The target is ribonuclease VapC from unclassified Candidatus Bathyarchaeota.

Target sequence: MTAMVLDASSLLLLIKSRGPEAANALKDAATVPLAGYEVGNALRTSVQVHHEMAPDTAETTLGNIHTCLKYMKIVDQSSLQAMTETLRTSLKHGLTYYDAAYLAVALSLGAPLITDDRHLAEAARRAGIQTADMASLTA

Starting minibinder: MFSYEPEDVDTENFEEFKKEVKKEILKELEKELEKIKDKKDAEKKIEEYSFLLSVVLTAIQLLYIALQK

Backbone model:
């Protein structure tokens, strides 16, 4: 049973805000393969744009986040059926295909979607999915 | 101006801090393994601590970045 679906930023915020307590929450959470790509790009941005992380540190951090993802449910979206549902979700709610990937999984699992993206959260609510952001969950 | 170069000493201290956190977590794992005789239960405990370590190291890295600002 899946307690929540996390987008990439919410995954990182959960870990940052909860520390060791995040471990149990992650075991009950789901995300999509896109989250891994977004984490990789966030680390690139930390190195190349914000100059706040050395390249070797980014690689080590990626390894640690990969282990965190390994203990989550990663819902495969590579089948034609999954891609079709994602596209339909995108077109129905005026979302990018990328944002729709998270909502489509939340719909298929019947699980809350945790996101700080207002547009995605509004679409989730219209689709009958409970939503929260990590700031409200950690306040 | 490159704000991260002046932190080389702070960066070295933070890297040492991460090593100490890892050391403490592995020391706790060692204590837990002494209580376990079954091979499969020991392997499961190792996996639990590997996951915990990854979560903790990620958390302190992200906090460190946030506090540098």
């Amino acid at each position: 049973m899946t307690a929540m679906v996390l987008d990439a930023s919410s995954l990182l915020l959960l870990i940052k805000s909860r520390g060791p307590e995040a471990a149990n929450a992650l075991k009950d959470a789901a995300t999509v393969p896109l989250a891994g790509y977004e984490v990789g790009n966030a680390l690139r941005t930390s190195v190349q744009v914000h100059h706040e992380m050395a390249p070797d540190t980014a690689e080590t951090t990626l390894g640690n986040i990969h282990t965190c993802l390994k203990y989550m449910k990663i819902v495969d979206q590579s089948s034609l059926q999954a891609m079709t549902e994602t596209l339909r979700t995108s077109l129905k709610h005026g979302l990018t295909y990328y944002d729709a990937a998270y909502l489509a999984v939340a719909l298929s699992l019947g699980a809350p979607l945790i996101t700080d993206d207002r547009h995605l959260a509004e679409a989730a609510r219209r689709a009958g999915i409970q939503t929260a952001d990590m700031a409200s969950l950690t306040a | 101006m490159f704000s991260y170069e002046p932190e080389d000493v702070d960066t070295e201290n933070f890297e040492e801090f991460k090593k100490e956190v890892k050391k403490e977590i592995l020391k706790e794992l060692e204590k837990e393994l002494e209580k376990i005789k079954d091979k499969k239960d020991a392997e499961k405990k190792i996996e639990e601590y590997s996951f915990l370590l990854s979560v903790v190291l990620t958390a302190i890295q992200l906090l460190y970045i946030a506090l540098q600002k």

All structures and outcomes here came from computational prediction rather than measurement, and real binding may differ.

The first mutant carried A59→Q in the binder's second helix, where alanine had rested against target I15. Compared with the starting design, it showed a predicted gain in affinity and became the current lead. Glutamine kept that contact, reached target K16 and G19, and hydrogen-bonded to the K16 backbone. Its length and amide tip probably supplied what a methyl group could not.

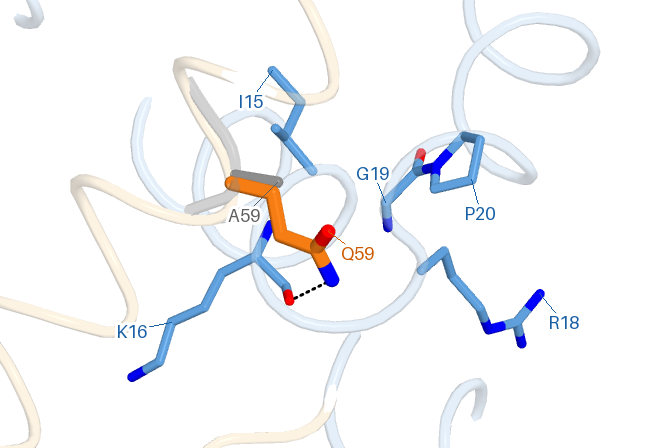
A59→Q beside target I15, K16, R18, G19 and P20, with the old side chain gray, the new one orange and target residues blue. Here and below, any dashes link polar atoms that lie close in one sampled model; the description keeps to bonds found in a majority of the models.

E47→F replaced a glutamate whose backbone hydrogen-bonded to target Y71. Carrying it, the binder was predicted to bind far worse than the current lead. The bond survived and the ring lay against Y71, while binder Q61 lost touch with target M53. These contacts did not readily explain so large a loss.

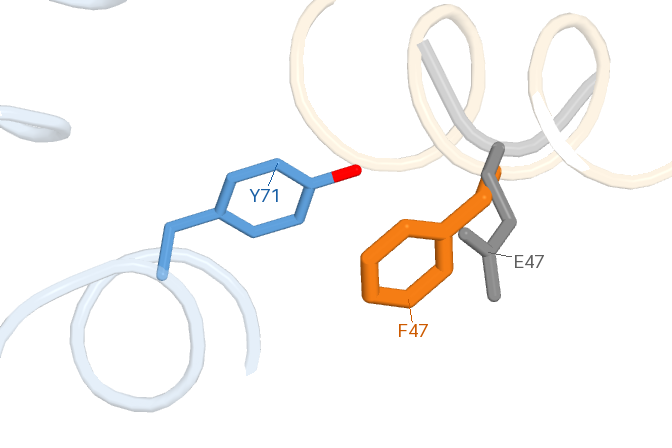
E47→F beside target Y71.

Next came Y49→F, at a second-helix position with no lasting target contact. Modelled binding held roughly steady. Phenylalanine also stayed clear of the target, suggesting that the missing hydroxyl had contributed little.

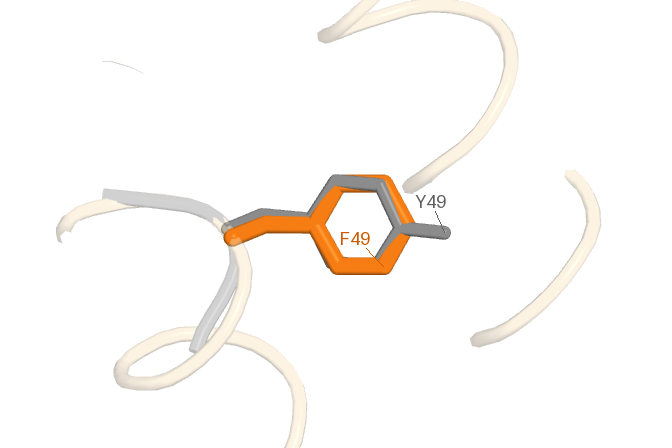
Y49→F, with no target residue near enough to draw.

In K18→I/A66→G/K69→E, the original K18 and A66 had grazed target T57 and K16, respectively, and K69 had formed a salt bridge with target E52. The predicted result was a setback. Binder I18 made no stable contact, G66 still grazed K16, and E69 put a negative charge near E52. Repulsion was a likely cause, although glycine may also have loosened the helix.

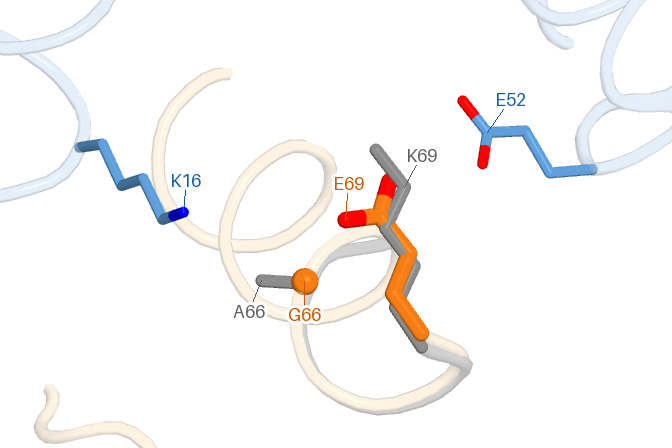
K69→E and A66→G beside target K16 and E52.

E47→Y/L62→F/I65→Q altered the backbone partner of target Y71, a leucine against target L12 and K16, and an isoleucine against target E52 and M53. As modelled, it greatly impaired binding. Binder Y47 touched Y71 without the backbone bond, F62 additionally reached target T61, and Q65 hydrogen-bonded to the E52 backbone. Binder F51 and Q61 lost target K27 and M53, respectively, so the added rings may have unsettled the helix's fit.

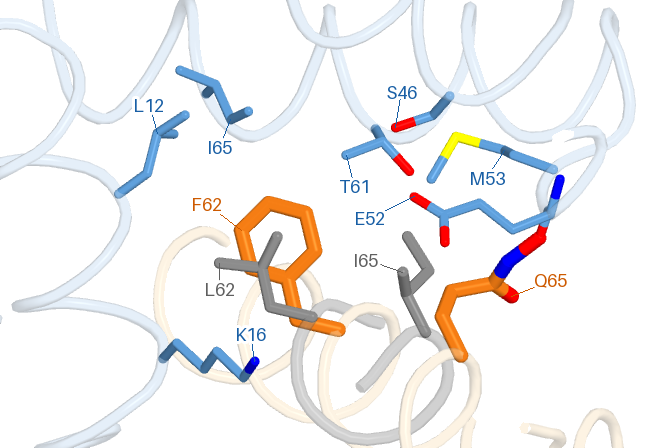
L62→F and I65→Q among target L12, K16, S46, E52, M53, T61 and I65.

Q59→L/I65→F removed the amide bonded to target K16 and the isoleucine beside target E52 and M53. Relative to the current lead, it showed a large loss of predicted affinity. The binder could not be placed reliably, so no contacts could explain the result, though leucine's side chain cannot make glutamine's hydrogen bond.

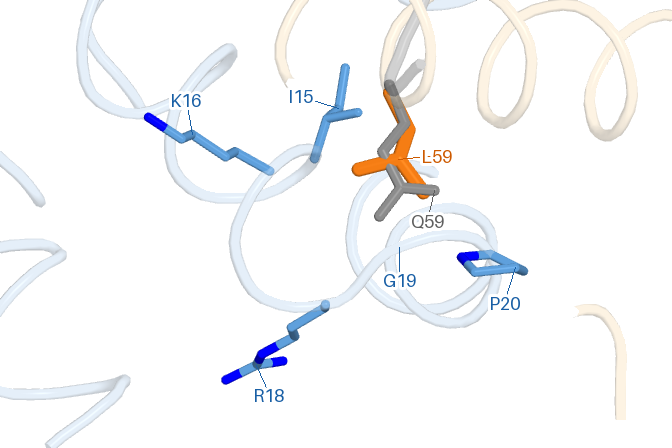
Q59→L beside target I15, K16, R18, G19 and P20.

Before S54→N/V55→I/Q59→L, serine had touched target N64 and T67, valine target G19 and C68, and glutamine target I15, K16 and G19. This mutant was expected to bind far worse than the current lead. It sat differently, with binder N54 bonded to the target's K16 backbone, I55 against target I15, N64 and I65, and L59 against target N64 and T67. Moving the amide along the helix may have encouraged the rearrangement.

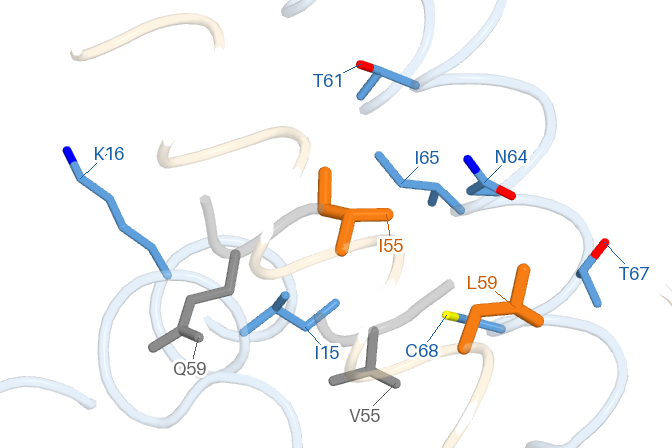
V55→I and Q59→L among target I15, K16, T61, N64, I65, T67 and C68.

L57→D/L63→P/A66→I changed a leucine that brushed target N64, a leucine that leaned on target K16, and an alanine just within reach of K16. Computed binding dropped steeply. The binder shifted: D57 still brushed N64, P63 grazed target E52, I66 met target H50, and binder I65 left target E52 and M53. Proline, which interrupts helical hydrogen bonding, was a plausible contributor.

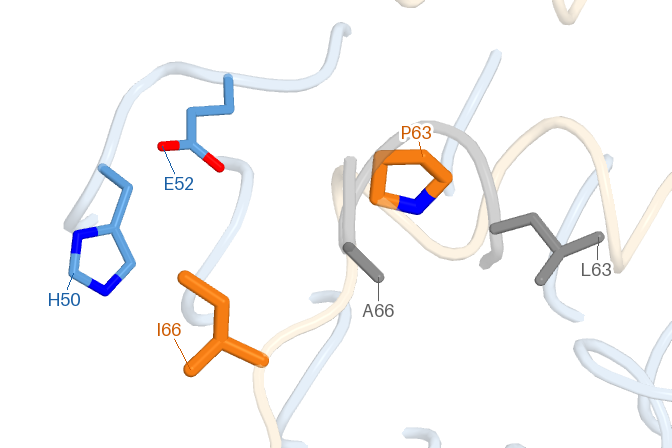
A66→I and L63→P beside target H50 and E52, with the old binder overlaid on the new pose.

E7→K/S54→Q/Q59→A changed a loop residue off the interface, the serine against target N64 and T67, and the glutamine bonded to target K16. The prediction was a major setback. Binder K7 stayed unengaged and Q54 kept serine's partners, but A59 touched only target I15, and binder V55 lost target G19. Undoing the first mutation probably accounted for part of the loss.

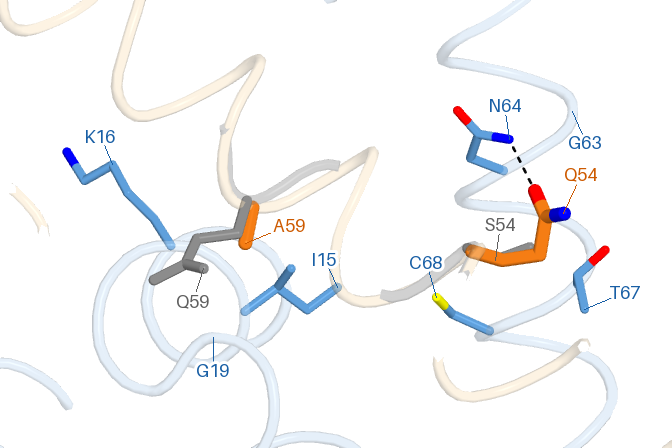
Q59→A and S54→Q among target I15, K16, G19, G63, N64, T67 and C68.

In L52→R/I65→A/A66→E, leucine had covered target P20, isoleucine had met target E52 and M53, and alanine had skimmed target K16. The combination appeared to weaken modelled binding severely. Binder E66 gained a salt bridge with K16, but R52 left P20 and A65 lost M53. The charge pair seemingly could not repay the lost hydrophobic packing.

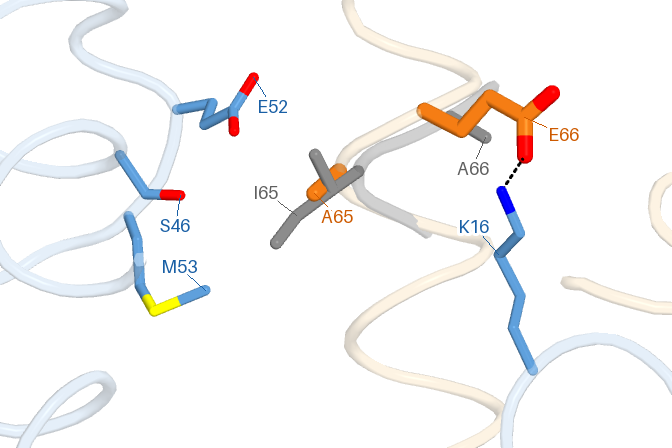
I65→A and A66→E beside target K16, S46, E52 and M53.

F51→H replaced a ring nestled among target A23, L26, K27, C68 and Y71. Against the current lead, predicted affinity was essentially unchanged, and F51 was retained. Histidine touched only A23 and Y71 but hydrogen-bonded to the A23 backbone, perhaps offsetting the reduced packing.

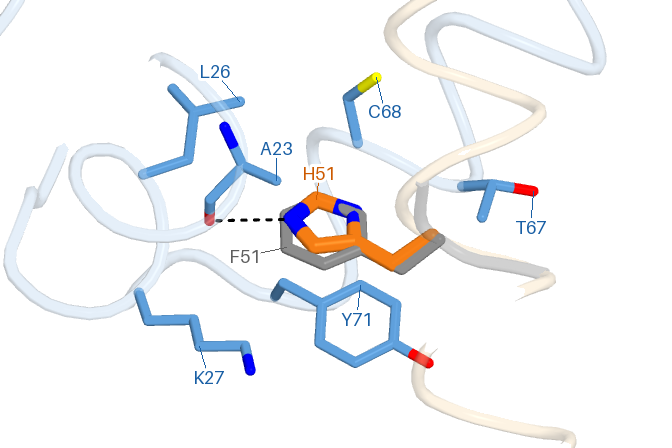
F51→H among target A23, L26, K27, T67, C68 and Y71.

E47→A trimmed the residue whose backbone bonded to target Y71. This mutant was predicted to bind like the current lead and was not kept. The bond persisted, as a main-chain interaction can, suggesting that the acidic side chain was dispensable.

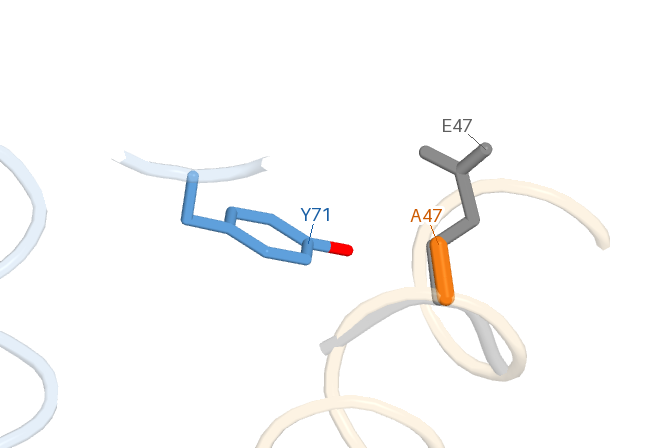
E47→A beside target Y71.

L62→Q/K69→L replaced the leucine against target L12 and K16 and the lysine paired with target E52. Modelled binding fell sharply. Binder Q62 bonded to the L12 backbone and still touched K16, but L69 found no steady partner and F51 lost target K27. Either the missing salt bridge or a polar group at a hydrophobic contact could have been costly.

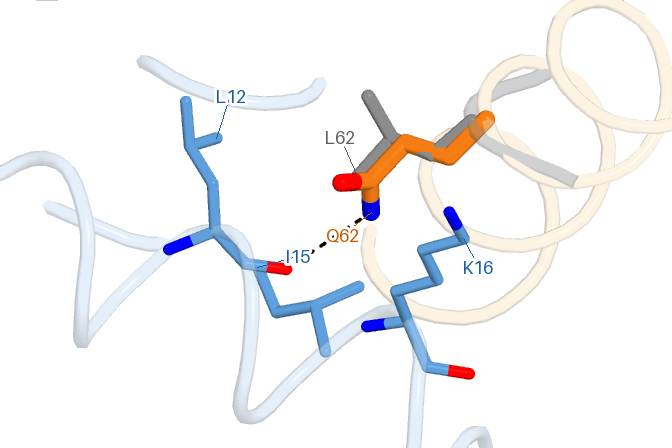
L62→Q beside target L12, I15 and K16.

F51→L/A66→S changed the ring among target A23, L26, K27, C68 and Y71, and the alanine grazing target K16. The predicted result was an improvement, and this mutant became the current lead. Leucine kept all those neighbors except L26, while serine's hydroxyl hydrogen-bonded to K16. The new bond, an easier fit for leucine, or both may have helped.

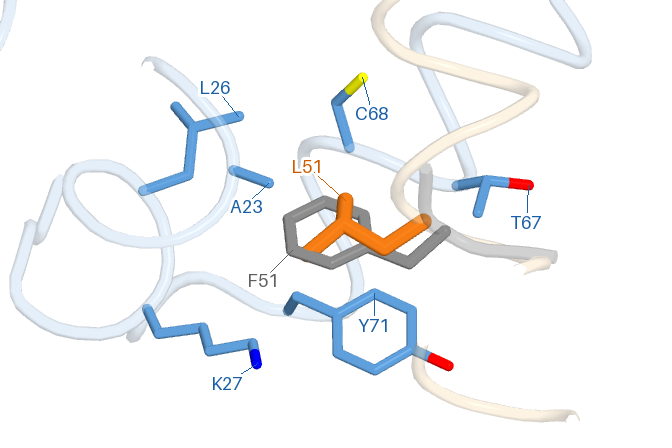
F51→L among target A23, L26, K27, T67, C68 and Y71.

In S50→D/S54→A/I60→V, binder S50 had lightly touched target T67 and Y71, S54 had rested on target N64 and T67, and I60 had lacked a steady partner. The set was modelled to enhance binding and was carried forward into the current lead. Aspartate formed a salt bridge with target K70 and a hydrogen bond with Y71, against which binder E47 now also packed. Binder A54 kept serine's contacts and V60 stayed unengaged. The charge pairing and alanine's preference for helices were plausible reasons, though neither was tested alone.

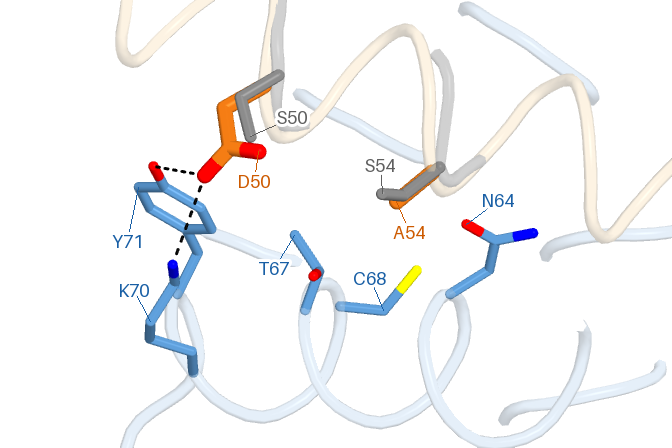
S54→A and S50→D among target N64, T67, C68, K70 and Y71.

E47→R reversed the charge of a residue that both rested on target Y71 and bonded to it through the backbone. Predicted affinity showed little change from the current lead, which kept E47. Arginine lost the bond but still lay against Y71, suggesting that neither bond nor charge was essential here.

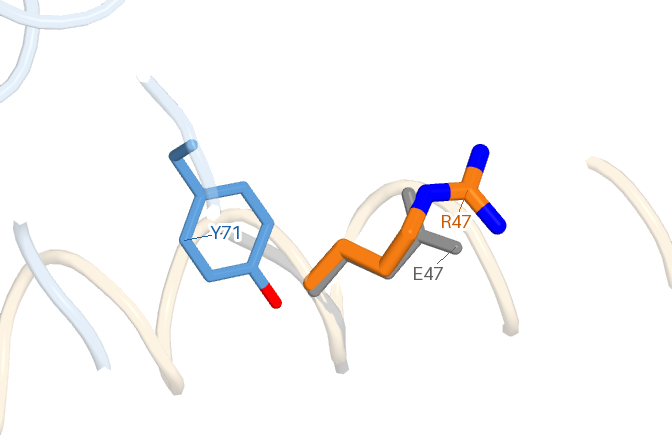
E47→R beside target Y71.

A54→Q/Q59→A enlarged the residue facing target N64 and T67 and shortened the one bonded to target K16. The mutant was expected to bind worse than the current lead. Binder Q54 gained a hydrogen bond to N64, but A59 retained only target I15, D50 lost its salt bridge to target K70, and E47 lost its bond to target Y71. Those losses probably outweighed the gain.

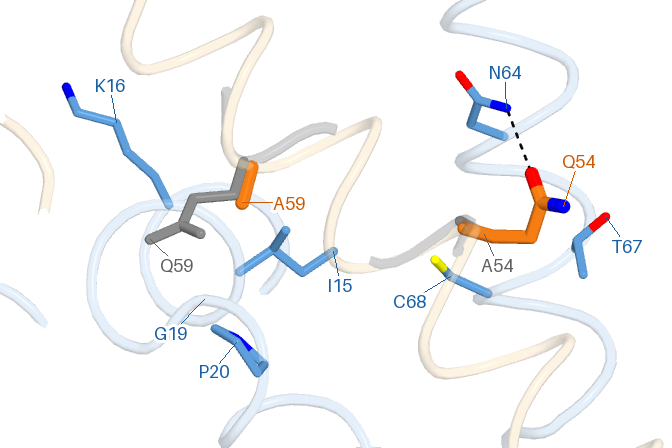
Q59→A and A54→Q among target I15, K16, G19, P20, N64, T67 and C68.

The best design overall carried S50→D/F51→L/S54→A/A59→Q/I60→V/A66→S. It was predicted to bind far better than the starting design, with a confidently modelled interface.

Final sequence: MFSYEPEDVDTENFEEFKKEVKKEILKELEKELEKIKDKKDAEKKIEEYDLLLAVVLTQVQLLYISLQK

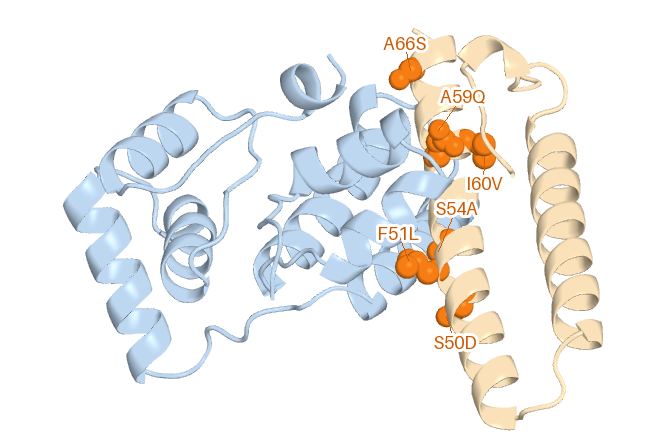
The final complex, with the target pale blue, the binder pale orange and side chains that differ from the start as orange spheres.

Against this target, the predictions favored a helix with a largely hydrophobic face. Binder L51 sat among target A23, K27, C68 and Y71, L52 and V56 covered target P20, V55 met target G19 and A23, L62 met target L12 and K16, and I65 lay against target E52 and M53. Among the binder's polar residues, the clearest preference was glutamine at 59, reaching the target's K16 backbone. With support only from combined mutations, the predictions also favored aspartate at 50 for target K70, lysine at 69 for target E52, serine at 66 for target K16, and a small residue at 54.

Binder position 51 tolerated histidine, and 47 accepted alanine or arginine but not phenylalanine. The predictions also disfavored combinations that removed binder Q59, put proline in the helix, set an acid beside target E52, or gave up the aliphatic side chains at binder positions 52, 62 and 65.